# Nanobody design against a phage VRR-NUC domain protein

The target is a VRR-NUC domain containing protein from an uncultured Caudovirales phage.

Target sequence: MQYLEDREQIALFTWVRLMEKEYPLLQLIYHTPNGGFRDKRTAAKLRAMGVKPGVWDIFIPAPSPLWVEMKVGKNKLTLSQKKWKEDLEPYGYNFVTCYTWVEAARAIGLHLGIPEDKLPS

Starting nanobody, numbered sequentially along the chain: QVQLQESGGGLVQPGGSLRLSCAASGRTSGFFGMGWFRQAPGKGREFVASINLVDLSTDYTDSVKGRFTISRDNAKNTMYLQMNNLKPEDTATYYCARSSRYGPPGAPEGYDHWGQGTQVTVSS

Here is the predicted structure of the unmutated complex.
Amino acid sequence: MQYLEDREQIALFTWVRLMEKEYPLLQLIYHTPNGGFRDKRTAAKLRAMGVKPGVWDIFIPAPSPLWVEMKVGKNKLTLSQKKWKEDLEPYGYNFVTCYTWVEAARAIGLHLGIPEDKLPS
Amino acid sequence: QVQLQESGGGLVQPGGSLRLSCAASGRTSGFFGMGWFRQAPGKGREFVASINLVDLSTDYTDSVKGRFTISRDNAKNTMYLQMNNLKPEDTATYYCARSSRYGPPGAPEGYDHWGQGTQVTVSS
Repeated sequence: MQYLEDREQIALFTWVRLMEKEYPLLQLIYHTPNGGFRDKRTAAKLRAMGVKPGVWDIFIPAPSPLWVEMKVGKNKLTLSQKKWKEDLEPYGYNFVTCYTWVEAARAIGLHLGIPEDKLPS
Repeated sequence: QVQLQESGGGLVQPGGSLRLSCAASGRTSGFFGMGWFRQAPGKGREFVASINLVDLSTDYTDSVKGRFTISRDNAKNTMYLQMNNLKPEDTATYYCARSSRYGPPGAPEGYDHWGQGTQVTVSS
């Protein structure tokens, strides 16, 4: 399942790189690497440096904040991911869960004002 | 910022058809869904249909399934509601709306912008 999520996210950023010359706000989006295999010493260091559970995968800072989480199949938000969404939404942050790179590209593009006829479908 | 204008309402006999239009102008970014609601006198606004702009899926309230079809023309920035086999209980003011929430909700509270409404009257 992690392999399938990674494939969708790679496809999304392939699209981002193709489109960012024409739509420069795409140059500002980034992935927060919150997972992966880590030994105990590395994990403890990262926690000490401020890593927190449940931070969403992809952040779009402009024109207004949007967090995107990539999921596959029937995977749901974790409790910590839900808490981040609940705590930040009152302050104007937006959150979208997407199951394919096409959904994510459409969500980001609609958020950025990219004409819909330029978005994958 | 976005302006929504419904048209196409009117008086129709039971069994008849109408096509409502919702034209959008102004800023259209930041919306992930579109919907139709209706309000009969003395009642609250009731969900009719929605389209999710992210995954392009549609949803309908049970009483209109098979009779109503939501659609849109992206080039004209216009959403439509085709209403077939109309019944007296379909009589209401119909409103189009846009939602900034992913997975547009079935409740009016989830919609940020509304049109002014168009009257549909089904009467013999």

All structures and changes in binding described here come from computation, and none has been measured.

## Candidate 1: F32L

For binding to the target, F32L is predicted to be beneficial. In CDR1, F32 lies against a largely hydrophobic patch of the target made of V96, A107, L110 and H111. The smaller leucine keeps only the contact with L110, while the binder's Y102, in CDR3, picks up target L66 and N94. Removing the ring may let the neighboring loop settle differently against the target. This variant becomes the current lead.

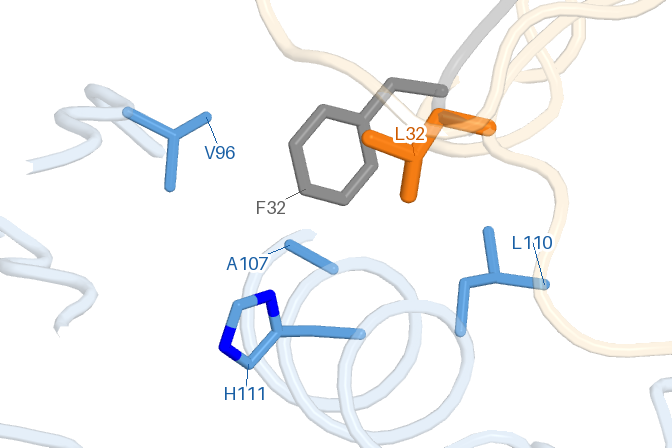
F32L with target V96, A107, L110 and H111, showing the old side chain in gray, the new one in orange and target residues in blue. Each close-up shows one of several predicted models, with close polar atoms joined by dashes; only those that persist from model to model count as bonds in the text.

## Candidate 2: F31V and D55N

Predicted affinity for the F31V/D55N variant goes down. CDR1 position 31 only grazes target L110 with either side chain. In CDR2, D55 rests against target E103, whereas the uncharged asparagine hardly reaches it.

Elsewhere, the binder's Y102 loses target L66 and N94. The binder gains a backbone hydrogen bond from G30 to target L110 and a contact from N74 to target E116, but these do not appear to compensate. The decline cannot be assigned to either mutation alone, and neither is kept.

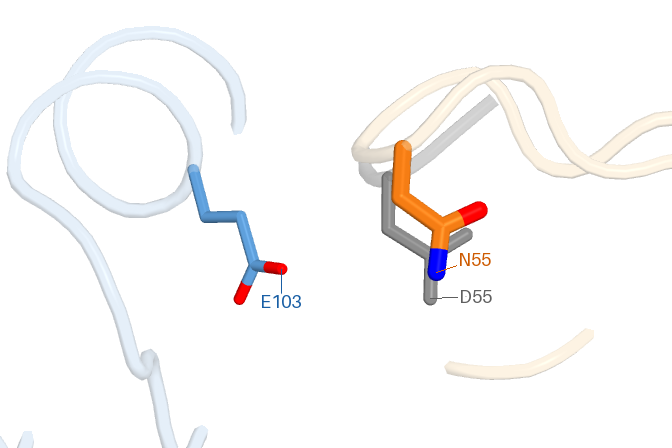
D55N with target E103.

## Candidate 3: L53I

When introduced into this binder, L53I is predicted to impair binding severely. In the current lead, the backbone of CDR2 residue L53 accepts a hydrogen bond from target R106. With isoleucine, the complex cannot be placed reliably. Isoleucine branches next to the backbone and might disturb the loop that presents this bond, although there is no dependable structure to confirm that. L53 stays.

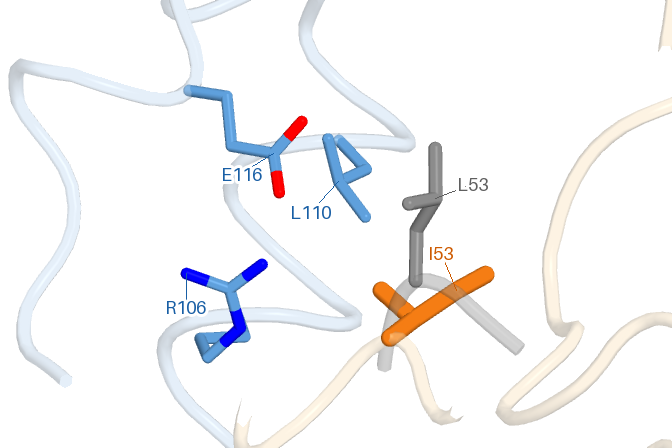
L53I with target R106, L110 and E116.

## Candidate 4: F31H

For binding to the target, F31H is expected to be strongly detrimental. F31 makes only glancing contact with target L110, yet the histidine variant has no trustworthy binding arrangement. So slight a contact does not explain the size of the loss. The phenylalanine may help shape CDR1 in a way that a smaller, more polar ring cannot. The current lead is unchanged.

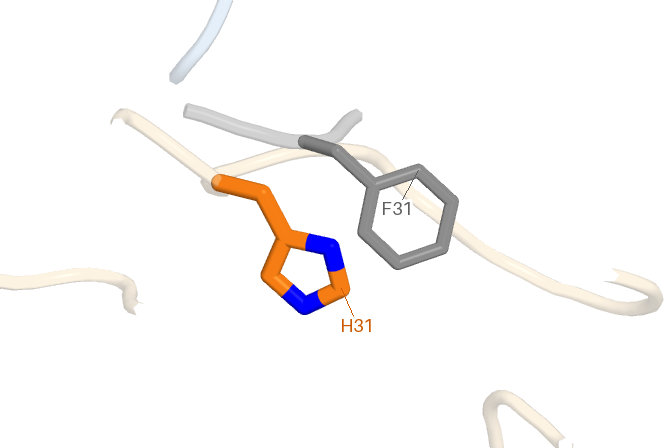
F31H, with no target residue near enough to be drawn.

## Candidate 5: V54E

Predicted affinity for the V54E variant falls sharply. V54, in CDR2, sits against E103 and A107 on a target helix, and its backbone hydrogen-bonds to R106 of the same helix. The glutamate variant yields no reliable complex. A plausible reason is that a polar side chain suits this close fit poorly, especially one that brings a negative charge toward target E103. The mutation is dropped.

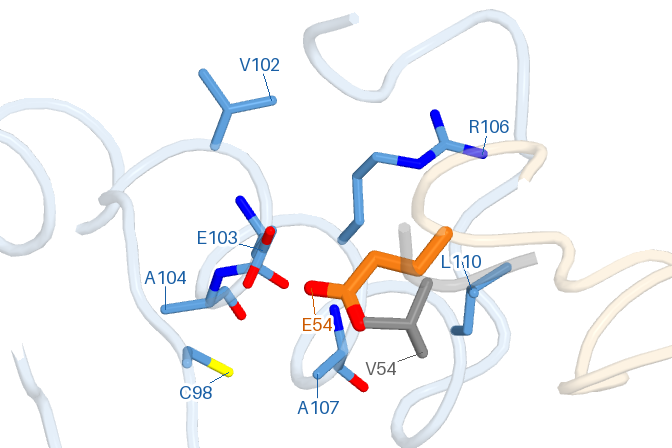
V54E laid onto the earlier design's pose, with target C98, V102, E103, A104, R106, A107 and L110.

## Candidate 6: L53R

When introduced into this binder, L53R greatly weakens modelled binding. The backbone hydrogen bond from L53 to target R106 can no longer be assessed, because the variant's position on the target is uncertain. A long, charged side chain near that arginine could be unfavorable. Since isoleucine also fares badly, however, the loss of leucine's particular shape is the simpler inference. Leucine is retained.

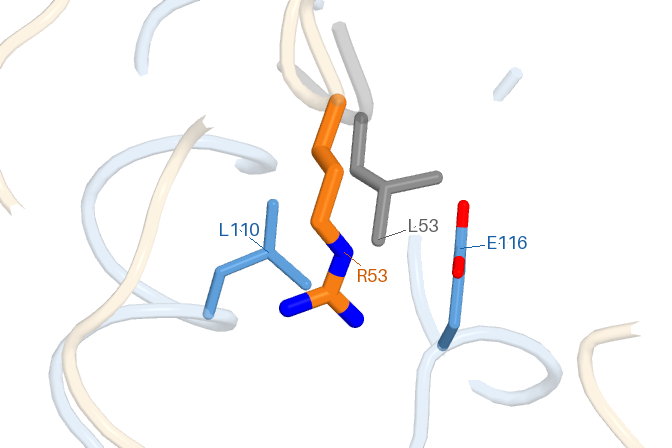
L53R with target L110 and E116.

## Candidate 7: L32Y and L53I

For binding to the target, the combination of L32Y and L53I is predicted to be highly detrimental. The nanobody adopts a different orientation. Y32 lies against target V96 and A107 instead of L110, and I53 has no consistent contact in place of the bond to target R106. L53I is already very damaging alone, so this candidate says little about tyrosine at position 32, except that it offers no rescue. Both mutations are discarded.

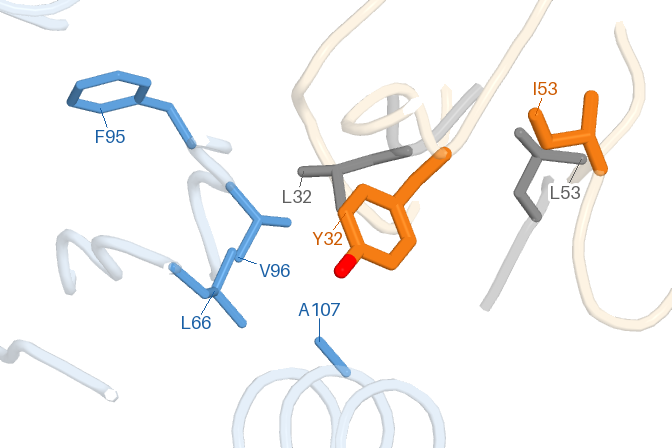
L32Y and L53I, with the old binder laid onto the new pose and target L66, F95, V96 and A107 drawn.

## Candidate 8: Y102V

Predicted affinity for the Y102V variant goes up. Y102, in CDR3, spans target L66, N94 and V96 and hydrogen-bonds to the backbone of A107. Valine keeps only V96, but CDR1 engages more closely. Binder S29 meets target G113, binder G30 forms a backbone hydrogen bond with target L110, and binder L32 reaches target A107.

The tyrosine's bulk may have kept the rest of the binder from seating well, despite its own contacts. The current lead now carries F32L and Y102V.

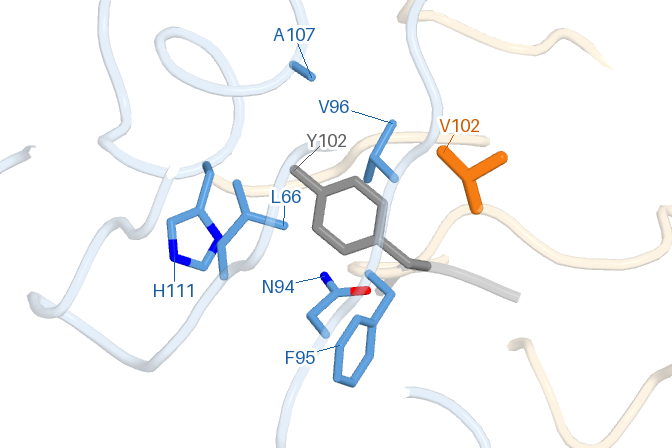
Y102V with target L66, N94, F95, V96, A107 and H111.

## Candidate 9: G30S and V54N

When introduced together, G30S and V54N are predicted to impair binding drastically. In the current lead, G30 hydrogen-bonds backbone to backbone with target L110, while V54 contacts target E103 and A107 and bonds to R106. No credible complex emerges for the variant. Serine adds a side chain where the backbones approach closely, and asparagine puts a polar amide where a compact hydrophobic group fitted. Either could be responsible, and neither is carried forward.

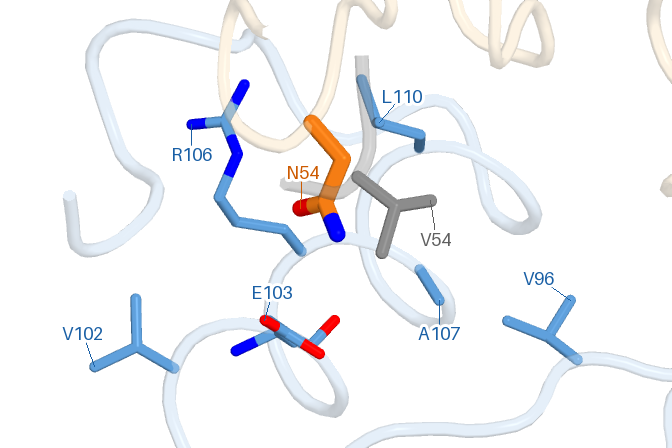
V54N laid onto the earlier design's pose, with target V96, V102, E103, R106, A107 and L110.

## Candidate 10: F31W

For binding to the target, F31W is computed to be detrimental. Tryptophan, like phenylalanine, just brushes target L110, so the larger ring adds nothing at the interface and the contacts leave the decline unexplained. With histidine also disfavored, a role for phenylalanine in supporting CDR1 remains a reasonable guess. F31 stays.

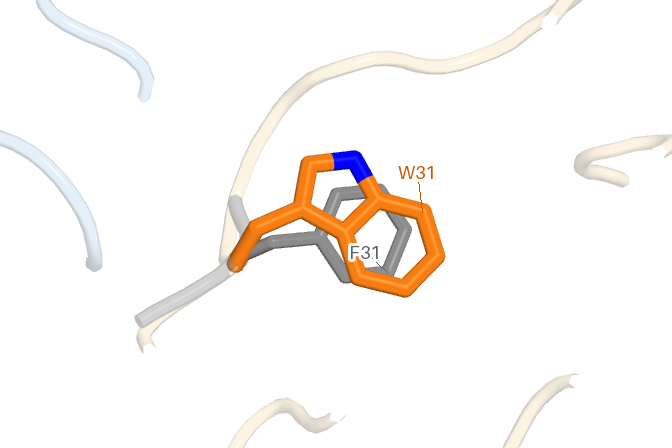
F31W, with no target residue within drawing range.

## Candidate 11: D55R and V102G

Predicted affinity for the D55R/V102G variant rises. D55 holds a negative charge close to target E103. Arginine still rests against that glutamate but forms a salt bridge with it, and also hydrogen-bonds to the backbone of target T97. In CDR3, glycine gives up valine's contact with target V96 and makes a backbone hydrogen bond to N94, on a target strand.

Binder L56 gains target S121, while binder S29 and L32 lose target G113 and A107, respectively. Turning repulsion into attraction and letting CDR3 approach the strand are both plausible benefits, but their shares cannot be separated. The current lead becomes F32L, D55R and G102.

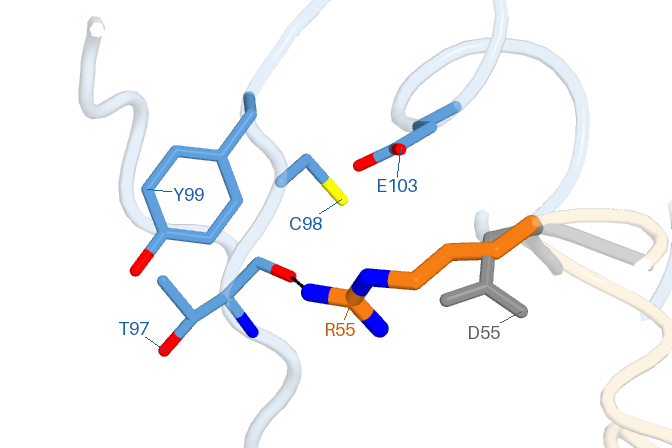
D55R with target T97, C98, Y99 and E103.

## Candidate 12: G30S

When introduced into this binder, G30S is expected to impair binding severely. In the current lead, G30 only skims target L110, whereas serine presses against target H111. The added contact may amount to crowding, or the loop may need a backbone conformation that glycine adopts more easily. This result suggests that G30S could account for the loss in candidate 9, leaving the effect of V54N unresolved. Glycine is kept.

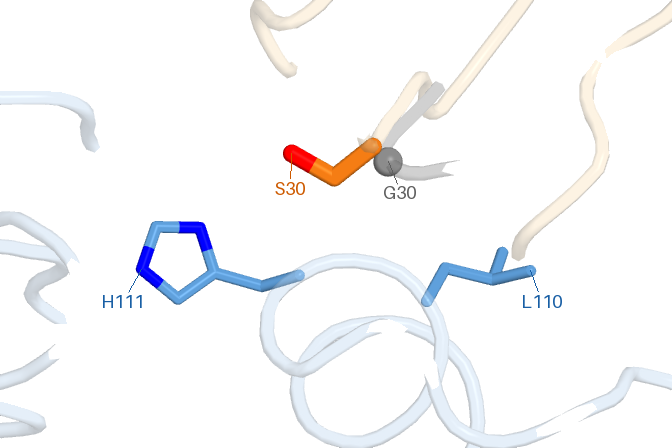
G30S with target L110 and H111.

## Candidate 13: L56I

For binding to the target, L56I is predicted to be detrimental. At this CDR2 position, leucine and isoleucine both lie against target R106 and S121. The unchanged partners give no clear explanation, though moving the branch nearer the backbone may make the fit less comfortable. The current lead keeps L56.

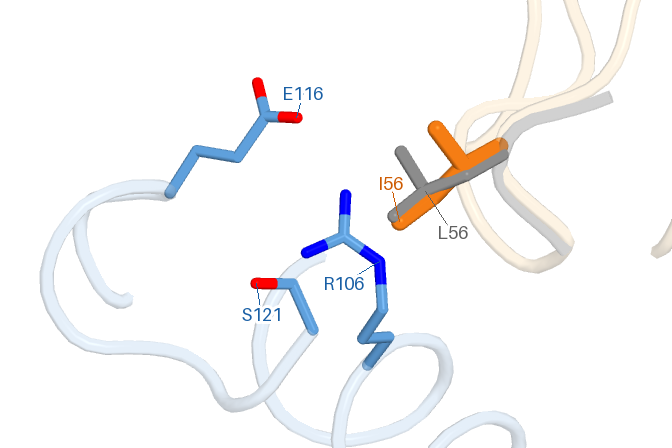
L56I with target R106, E116 and S121.

## Candidate 14: L53V

Predicted affinity for the L53V variant drops steeply. Valine preserves the backbone hydrogen bond to target R106 and adds a contact with target L110. In CDR3, however, binder S100 loses its backbone hydrogen bond to target N94.

Keeping the R106 bond is evidently not enough. With isoleucine, arginine and valine all faring badly, leucine's shape probably helps position the binding loops together. The mutation is not adopted.

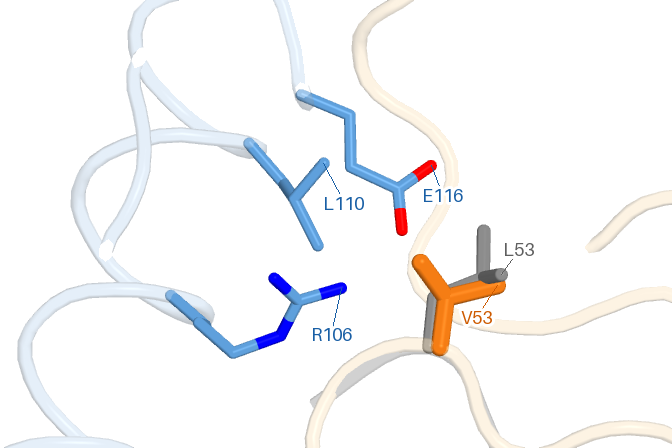
L53V with target R106, L110 and E116.

## Candidate 15: G30A

When introduced into this binder, G30A markedly impairs predicted binding. Like serine, alanine replaces glycine's light touch on target L110 with a contact against H111. A methyl group is enough to cause a large loss, so serine's hydroxyl is unlikely to be the main problem. The position seems to need glycine's small size or its backbone freedom. G30 remains.

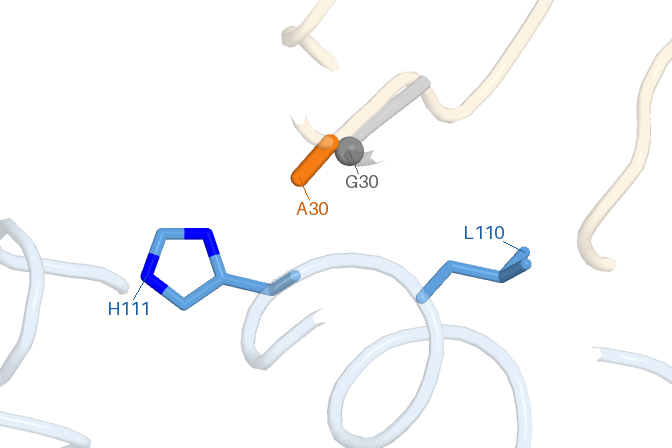
G30A with target L110 and H111.

## Candidate 16: S100T

For binding to the target, S100T is predicted to be about neutral. This CDR3 residue hydrogen-bonds to target N94 through its backbone, and threonine does the same, which may explain why the extra methyl group is tolerated. Neighboring binder R101 gains a salt bridge with target E89, without a clear overall benefit. The current lead retains serine.

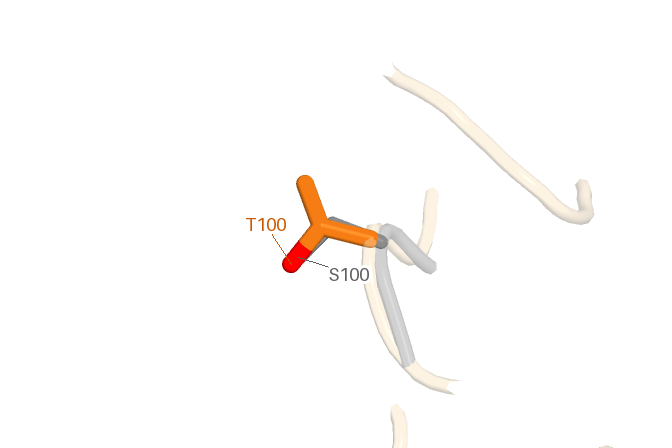
S100T, with no target residue close enough to appear.

## Candidate 17: G102Y

Predicted affinity for the G102Y variant goes down. Restoring the original tyrosine brings back side-chain contacts with target L66, N94 and V96, but the backbone hydrogen bonds from binder positions 100 and 102 to N94 are lost. The ring probably holds CDR3 away from the target strand. This agrees with candidate 8, where a smaller residue is also favored over tyrosine. Glycine stays.

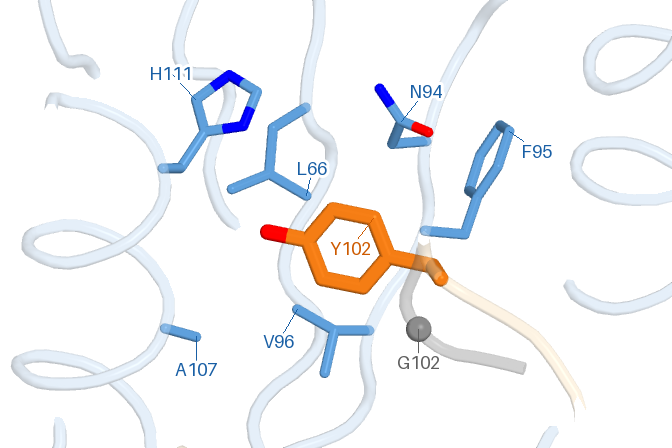
G102Y with target L66, N94, F95, V96, A107 and H111.

## Final design and target preferences

The best design overall is candidate 11, which differs from the start by F32L, D55R and Y102G. Its predicted binding is far better than that of the starting nanobody, and its interface is modelled with confidence.

Final sequence: QVQLQESGGGLVQPGGSLRLSCAASGRTSGFLGMGWFRQAPGKGREFVASINLVRLSTDYTDSVKGRFTISRDNAKNTMYLQMNNLKPEDTATYYCARSSRGGPPGAPEGYDHWGQGTQVTVSS

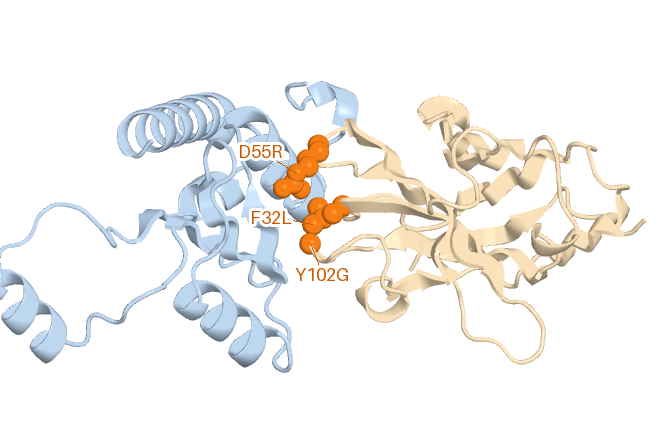
The final complex, with the target in pale blue, the binder in pale orange and the side chains that differ from the start as orange spheres.

The predictions favor a binder whose CDR2 lies closely along the target helix bearing E103, R106 and A107. They favor leucine at binder position 53, whose backbone bonds to R106, a compact hydrophobic valine at 54, and leucine at 56 against R106 and S121. Arginine at 55 complements target E103 and reaches the T97 backbone, although it is tested only alongside V102G. In the framework, R72 and N74 both engage target E116. R72 also sits near the like charge of target R106, and neither framework position is varied.

In CDR1 and CDR3, the predictions favor modest bulk. Leucine is preferred to phenylalanine at 32, against target L110, and glycine is preferred at 30. Phenylalanine at 31 does better than the alternatives tried, despite its minimal contact. A small residue is favored at 102, where glycine accompanies backbone bonding to target N94, and either serine or threonine serves at 100.

The changes to avoid, according to the predictions, are adding a side chain at 30, replacing L53 even conservatively, placing glutamate at 54, swapping L56 for isoleucine and restoring tyrosine at 102. On this target, extra side-chain contacts often accompany weaker predicted binding, and a close approach of the loop backbones appears to matter more.